Biochemist: This site mixes greasy and aromatic side chains with charged ones, so a binder has to cover the first kind without stranding the second away from water. The target is a DUF4878 domain-containing protein from Chitinophagaceae, and the binder is a nanobody.

The target sequence is: MKKIISASFLFLFLCACNENKVSEQEPEDQKTDLNAATDFIRYALDGNYDKARKMVVPDSVNRQTIDLFEWDYRNKRSPEEKRSYRESSIHILQSRHLNDSVTILTYSNSFRNTPDSLKVVRINGQWLIDMSYRFQPKDTTRK

The starting nanobody is: QVQLVESGGGLVQPGRSLRLSCAASGYVNISVYAAWYRQAPGKQRELVASIKMFGFIYYADSVKGRFTISRDNGKNTVYLQMNSLKPEDTAVYYCNVGFTDYWGQGTQVTVSS

The predicted pose of the binder on its target:
């Protein structure tokens, strides 16, 4: 009666839980938009800009942007602020796929607790952080 | 393609408040970096306040405690609330977003009796 139909239907619906099992394969998904974003945020909060820089789109605007973030971190952040960043947790609030190559991630961190957005783009099979939204393929001119 | 429109400037007496807005349009997103600069006649443009990814906020010492930068990512708009205005705050205020070389036209703030 309810058990047979519910079990079968729940088992097929729990094949959607196999999609949740894909979420549980976070290490394999380190090449995903989510893992790229969370790794980038963690590197930046820890002050590891050598690694953070490798996670951004390799163009002049993105390179200049991440270099300015590193400069600010080194020259404008107090030791107490840096400790707060290192101790903070990252909370993913939403992942919105605009298309197969662009994801907007909404996140917060525990020291500020204010939602913010991060754009992640897929280039040659690799998910990278795009700190320069207007330089997407659709908008190829820099004005 | 990218436009930045500052508004909210004006002539006010010392001690009053103004709220500046910078509306960004085009394919630019303020979530990476948004800042307010100002330039008084005969002086260099100076950074007043900025807000970056991760919620990192900076204020120049001359405005700390009086000015508040904020943003609404959904509207691509950045704000500068300026309280307890002083004659020394008189300048053209400029918005910059995304660490781009695009600048707004600026909005004049004049604090005078």
């Amino acid at each position: 009666m309810k058990k047979i139909i519910s079990a079968s239907f729940l088992f097929l619906f729990l094949c959607a839980c196999n999609e949740n099992k894909v979420s549980e394969q976070e290490p394999e998904d380190q090449k995903t938009d989510l893992n790229a974003a969370t790794d980038f945020i963690r590197y930046a909060l820890d002050g590891n800009y050598d690694k953070a820089r490798k996670m951004v789109v390799p163009d002049s605007v993105n390179r200049q942007t991440i270099d300015l973030f590193e400069w600010d971190y080194r020259n404008k952040r107090s030791p107490e602020e840096k400790r707060s960043y290192r101790e903070s947790s990252i909370h993913i609030l939403q992942s919105r796929h605009l298309n197969d190559s662009v994801t907007i991630l909404t996140y917060s961190n525990s020291f500020r607790n204010t939602p913010d957005s991060l754009k992640v783009v897929r280039i040659n099979g690799q998910w990278l952080i795009d700190m320069s939204y207007r330089f997407q393929p659709k908008d190829t001119t820099r004005k | 393609q990218v436009q930045l429109v500052e508004s909210g400037g004006g002539l006010v007496q010392p001690g009053r408040s103004l709220r500046l807005s910078c509306a960004a349009s085009g394919y630019v997103n303020i979530s990476v970096y948004a800042a307010w600069y100002r330039q008084a006649p005969g002086k260099q443009r100076e950074l007043v306040a900025s807000i970056k990814m991760f919620g990192f906020i900076y204020y120049a010492d001359s405005v700390k405690g009086r000015f508040t930068i904020s943003r609404d990512n959904g509207k691509n708009t950045v704000y500068l609330q300026m309280n307890s205005l002083k004659p020394e705050d008189t300048a053209v205020y400029y918005c910059n977003v995304g660490f781009t070389d695009y600048w707004g036209q600026g909005t004049q703030v004049t604090v005078s009796s």

Structural biologist: All structures and effects here come from computation, not experiment. Numbering runs sequentially along each chain, without an antibody scheme. Every mutation is in the nanobody, and each design is built on and compared with the current lead, initially the starting sequence.

Biochemist: Is the Tyr27Gly + Asp101Asn variant predicted to bind the target worse?

Structural biologist: No, better, and it becomes the current lead. In CDR1, Tyr27 rests on target Arg134, whereas glycine makes a backbone hydrogen bond with target Phe135. In CDR3, Asp101 grazes target Lys143, and asparagine has no steady partner. Binder Gly55 loses its hydrogen bond to target Arg112. This design cannot separate the two mutations' effects.

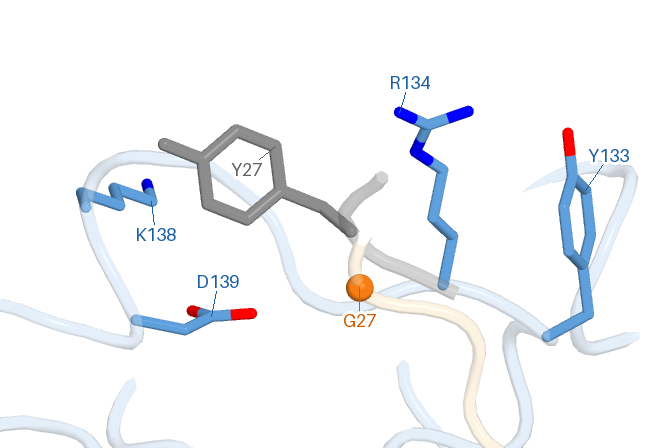
Tyr27Gly near target Tyr133 and Arg134, with the old side chain gray, the new orange and the target's residues blue. Only one of the repeated predictions is pictured each time, with dashes for its possible hydrogen bonds; the description keeps to bonds found in a majority of the models.

Biochemist: Is Ser31Gly expected to be affinity-enhancing or affinity-reducing?

Structural biologist: Expected to be reducing. Ser31 in CDR1 sits against target Ser117 and hydrogen-bonds to its backbone. Glycine only brushes target Asp116. Binder Phe54 gains a backbone hydrogen bond to that aspartate, which apparently cannot replace the serine's contribution.

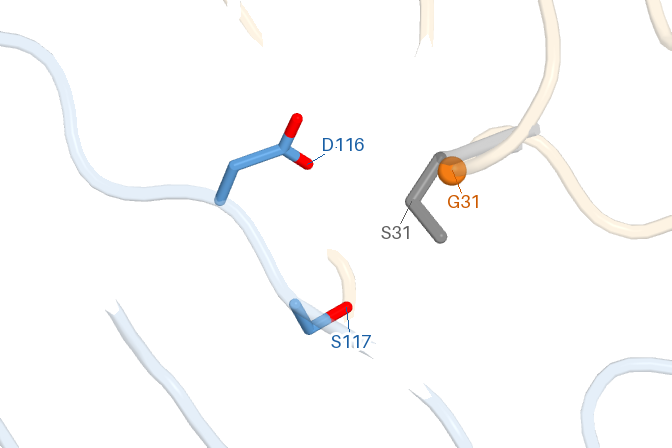
Ser31Gly beside target Asp116 and Ser117.

Biochemist: Tighter or looser predicted binding after Gly27Tyr + Lys52Met?

Structural biologist: Tighter, so both enter the current lead. Tyr27 keeps the backbone bond with target Phe135 and adds packing against it. In CDR2, methionine trades lysine's salt bridge with target Asp72 for packing there, still touching target Phe69, while binder Phe54 leaves target Leu45. An uncharged chain may suit these aromatic surroundings, though the mutations arrive together.

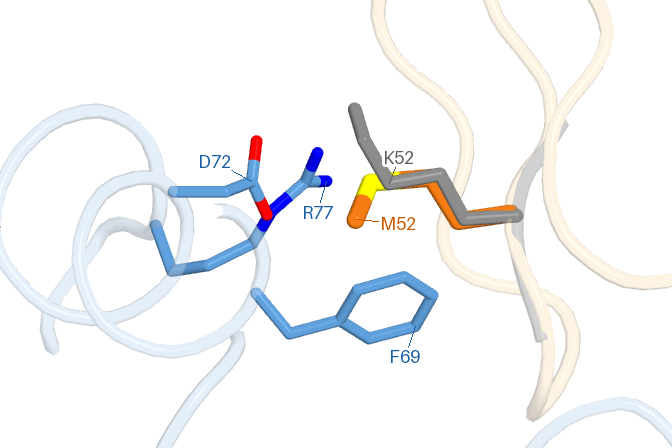
Lys52Met with target Phe69, Asp72 and Arg77.

Biochemist: In the computational model, does Asn29Ser tighten or loosen the complex?

Structural biologist: It loosens it. Asn29 in CDR1 pairs backbones with target Tyr133 and leans on target Phe135. Serine hardly reaches either, although binder Tyr27 picks up target Arg134. The asparagine side chain probably helps position the backbone.

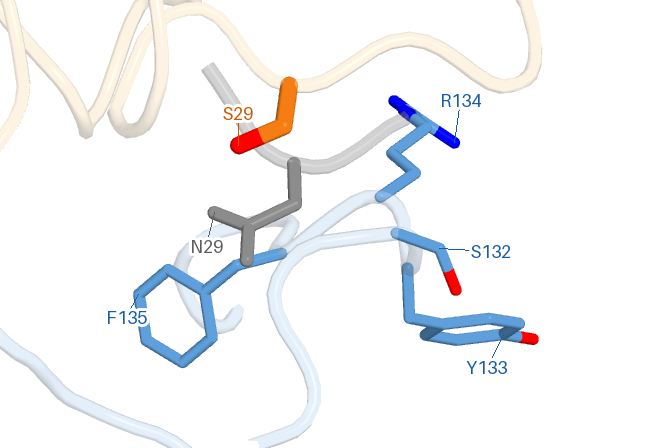
Asn29Ser alongside target Tyr133, Arg134 and Phe135.

Biochemist: Is Met52Val + Met53Phe predicted to bind worse?

Structural biologist: Yes, far worse, with no reliable pose. In the current lead, Met52 covers target Phe69 and Asp72, while Met53 nestles among target Phe69, Leu118 and Met131. Stiffer side chains may fit poorly, but either mutation could be responsible.

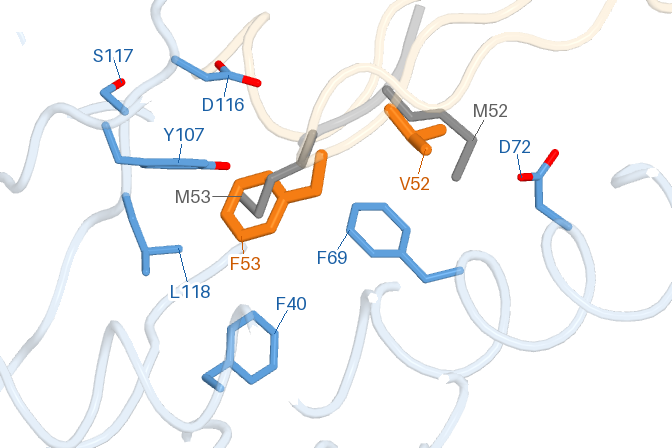
Met52Val + Met53Phe near target Phe69, Asp72 and Leu118.

Biochemist: Should Met53Ile + Ile57Asp enhance or reduce affinity?

Structural biologist: A large reduction is expected, and the binder cannot be placed confidently. Isoleucine branches where Met53 is slender. Aspartate replaces CDR2's Ile57, which touches target Arg112 and hydrogen-bonds through its backbone to target Arg77. Nearby arginines evidently don't guarantee that an acid helps, though the causes stay entangled.

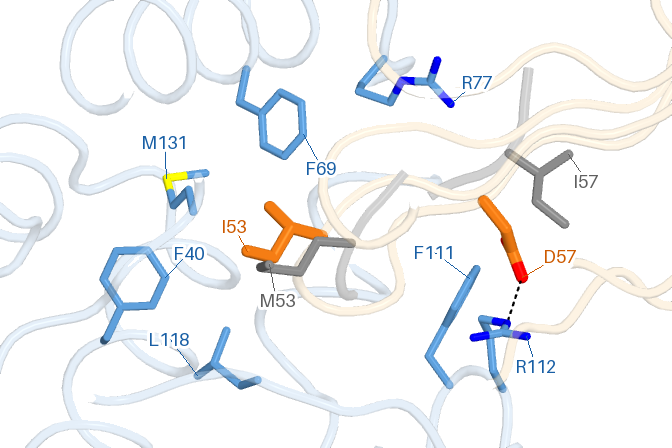
Met53Ile + Ile57Asp with target Phe69, Arg77, Arg112 and Leu118.

Biochemist: Tighter or looser in the model after Asn29Gln + Phe54Trp?

Structural biologist: Much looser, with no trustworthy arrangement. Phe54 in CDR2 occupies a hydrophobic pocket of target Phe40, Ile41, Ala44 and Phe69, its backbone bonded to target Tyr107 and Asn109. Tryptophan may be too large, or glutamine may disturb Asn29's pairing with target Tyr133.

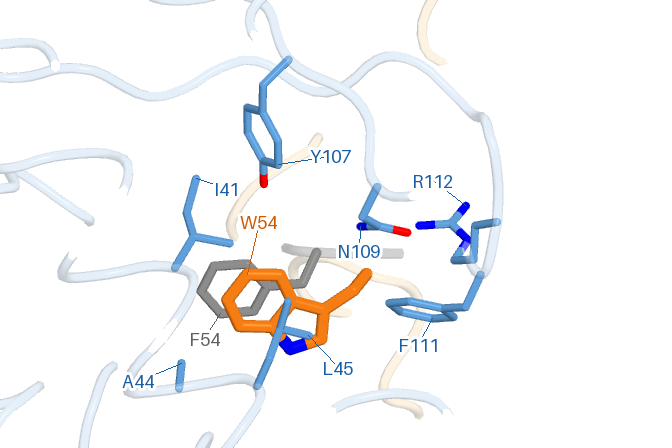
Phe54Trp among target Ile41, Ala44, Tyr107 and Asn109.

Biochemist: Does Tyr27Gly alone tighten or loosen the modelled complex?

Structural biologist: It tightens it, and this becomes the current lead. The packing on target Phe135 goes, but the backbone bond stays; perhaps glycine lets the loop adopt that geometry more easily. This design differs from the earlier Gly27 lead only by Lys52Met, so the methionine earns credit too.

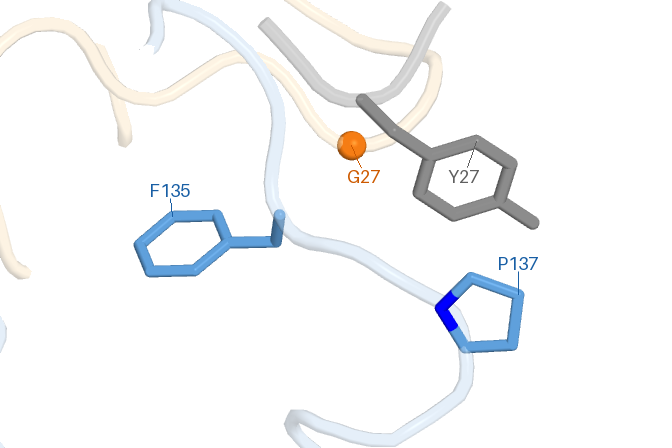
Tyr27Gly beside target Phe135 and Pro137.

Biochemist: Is the Met52Ala variant expected to bind worse?

Structural biologist: Yes, worse. Alanine still touches target Phe69 but no longer reaches Asp72, and binder Val32 loses contact with Phe69. Position 52 seems to need length as well as neutrality.

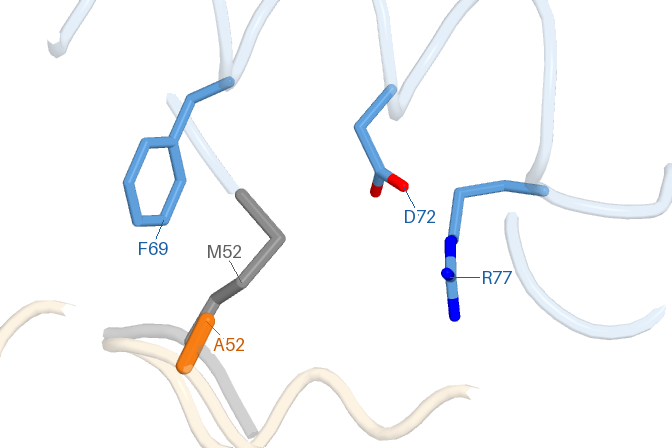
Met52Ala with target Phe69, Asp72 and Arg77.

Biochemist: Is Phe54Met + Phe56Arg predicted to raise or lower affinity?

Structural biologist: To lower it. Met54 touches target Ile41, Ala44 and Leu45 but misses the rings of Phe40 and Phe69. Phe56, in CDR2, lies against target Leu45, Tyr85 and Phe111; arginine keeps Tyr85 and adds contacts including a salt bridge with target Asp72 and a hydrogen bond to target Tyr49. Binder Val32 and Met53 also lose packing. The polar gains apparently don't repay the hydrophobic losses, whichever mutation matters more.

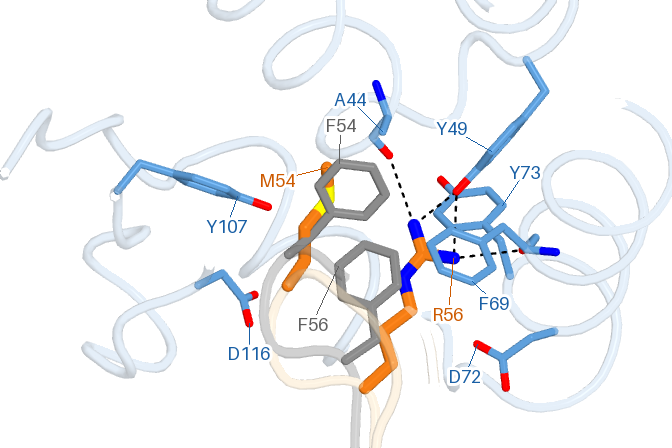
Phe54Met + Phe56Arg near target Ala44, Tyr49, Phe69 and Asp72.

Biochemist: Tighter or looser computed binding after Gly27Asp?

Structural biologist: Looser. The backbone bond with target Phe135 disappears, and aspartate merely skims target Tyr133, Phe135 and Pro137. Tyrosine keeps that bond, so size alone is an unlikely cause; a charge probably suits this nonpolar stretch poorly.

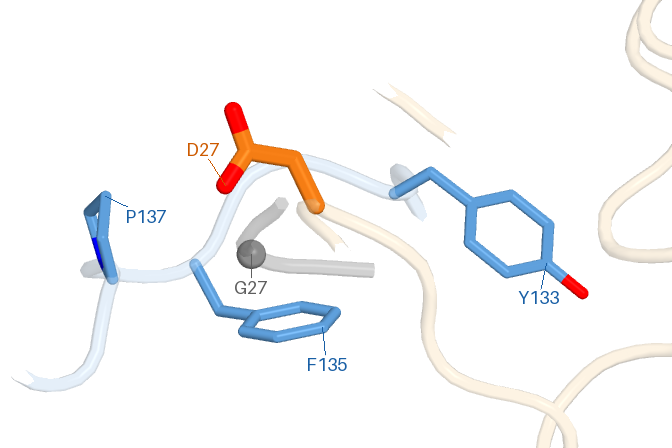
Gly27Asp beside target Tyr133, Phe135 and Pro137.

Biochemist: In the model, does Thr100Pro tighten or loosen the complex?

Structural biologist: It loosens it. Thr100 in CDR3 rests on target Tyr133, while proline finds no lasting contact. Binder Phe99 also loses target Phe69, although binder Tyr102 gains target Arg134. Proline's constrained backbone may reshape the loop.

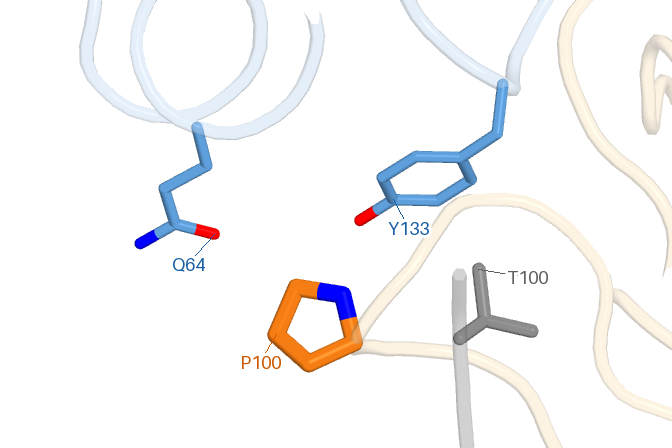
Thr100Pro near target Gln64 and Tyr133.

Biochemist: Is Ile51Val + Met52Val predicted to bind worse?

Structural biologist: Yes, far worse, and no convincing pose emerges. Ile51 in CDR2 scarcely touches target Arg112, whereas Met52 spans target Phe69 and Asp72. Both designs containing Val52 lose their pose, which makes it suspect, but it never appears alone.

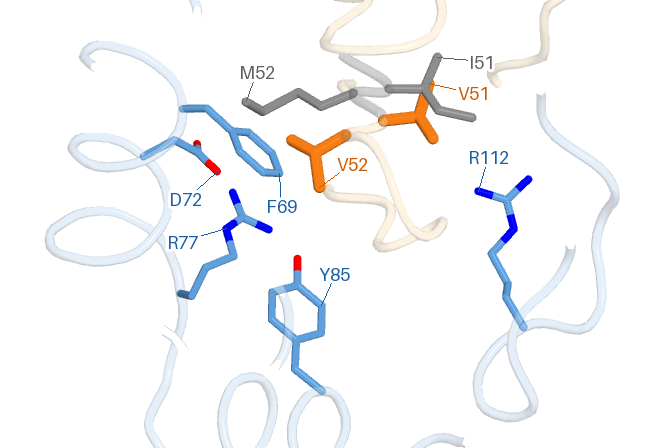
Ile51Val + Met52Val with target Phe69, Asp72 and Arg112.

Biochemist: Is Tyr58Asp + Phe99Val expected to enhance or reduce affinity?

Structural biologist: To reduce it greatly. Tyr58 in CDR2 lies along target Lys76. Aspartate forms salt bridges with target Lys76 and Arg77 but approaches the like-charged Asp72. Val99 abandons phenylalanine's patch on target Thr65, Leu68 and Phe69 for target Tyr133, which binder Thr100 and Tyr102 no longer touch. Binder Ile57 loses its bond to Arg77. Repulsion and lost packing could both contribute.

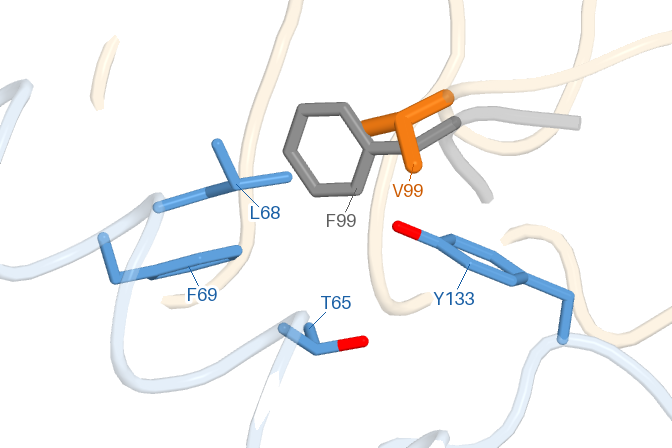
Phe99Val with target Thr65, Leu68, Phe69 and Tyr133.

Biochemist: Tighter or looser predicted binding after Phe54Lys?

Structural biologist: Far looser. The nanobody adopts a different pose, where lysine has no stable target contact. Burying a charge in phenylalanine's greasy pocket would be costly, and this single mutation suggests that the pocket anchors the binding mode.

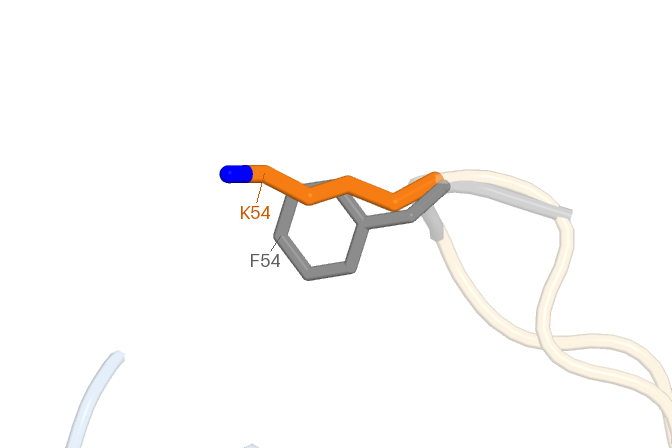
Phe54Lys, with the old binder laid onto the new pose and no target residue near enough to draw.

Biochemist: Does Val32Gln tighten or loosen the computed complex?

Structural biologist: It loosens it greatly. Val32 in CDR1 fits against target Phe69 and Met131. Glutamine instead bonds to Met131's backbone and touches target Ser132, while binder Gly27 and Asn29 lose their backbone bonds and Ser31 its packing. The longer, polar side chain seems to dislodge the loop.

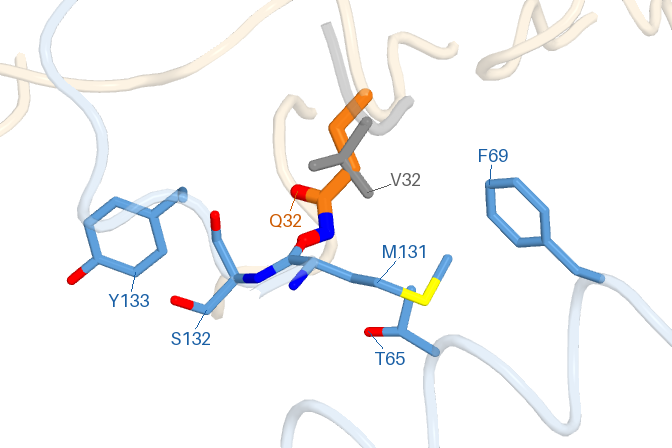
Val32Gln among target Phe69, Met131 and Ser132.

Biochemist: Is the Ser31Thr + Val32Gly variant predicted to bind worse?

Structural biologist: Yes, far worse, without a dependable pose. Threonine keeps a hydroxyl but may crowd target Ser117, while glycine removes the side chain touching target Phe69 and Met131. Their shares are unresolved.

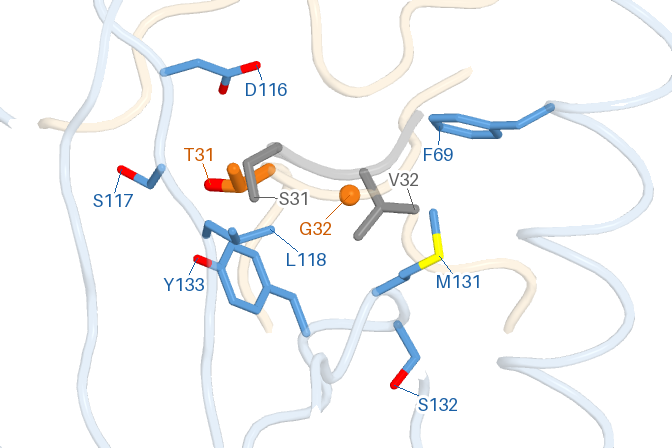
Ser31Thr + Val32Gly near target Phe69, Ser117 and Met131.

Biochemist: Is Val28Thr + Met53Trp expected to be enhancing or reducing?

Structural biologist: Strongly reducing, and the placement is again uncertain. Val28 in CDR1 only brushes target Tyr133, Arg134 and Phe135, so I suspect tryptophan in Met53's niche by target Leu118. Still, every replacement of Met53 comes with another mutation.

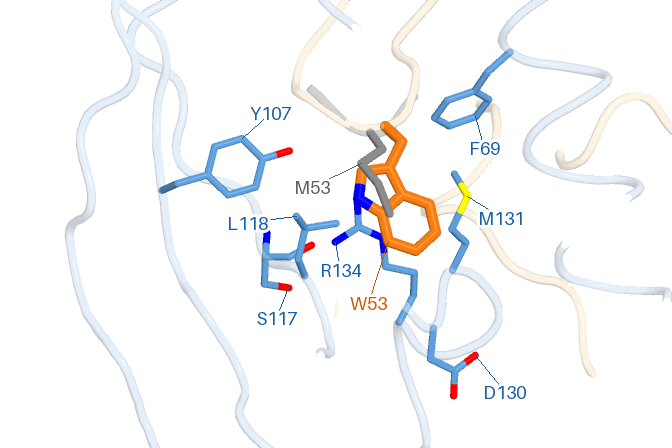
Met53Trp with target Phe69, Leu118 and Met131.

Biochemist: Which design comes out best overall?

Structural biologist: The one carrying Tyr27Gly + Lys52Met + Asp101Asn, although Asp101Asn is never assessed alone. It is predicted to bind far better than the start, with moderate confidence in the interface.

Its sequence is: QVQLVESGGGLVQPGRSLRLSCAASGGVNISVYAAWYRQAPGKQRELVASIMMFGFIYYADSVKGRFTISRDNGKNTVYLQMNSLKPEDTAVYYCNVGFTNYWGQGTQVTVSS

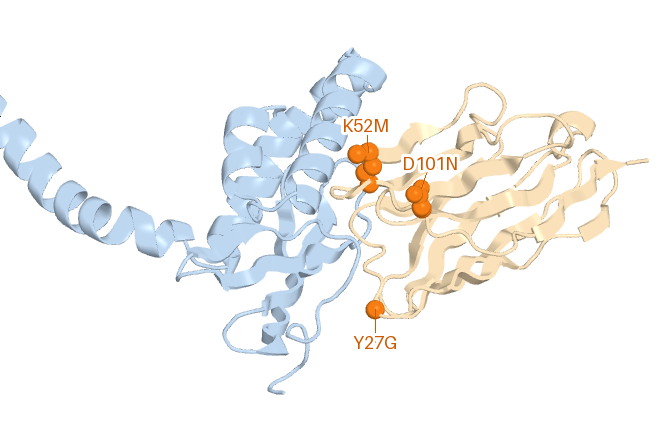
The final complex, target pale blue and binder pale orange, with side chains that differ from the start as orange spheres.

Biochemist: What does this target want from a binder?

Structural biologist: The predictions favor a hydrophobic center around target Phe69: binder Phe54 in the pocket, long uncharged methionine at 52, compact valine at 32 and, on less direct evidence, Met53, Phe56 and Phe99. At the rim they favor Gly27 and Asn29 pairing backbones with target Phe135 and Tyr133, Ser31 bonding to target Ser117, and Thr100 against Tyr133. Framework Arg71 and Asn73 engage target Asp116 but are never varied.

They disfavor charge at binder positions 27 and 54, glutamine at 32, proline at 100, and shorter side chains at 29, 31 and 52. Bulky or branched replacements at 52 to 54 look risky, and designs that gain salt bridges while giving up aromatic packing fare worse.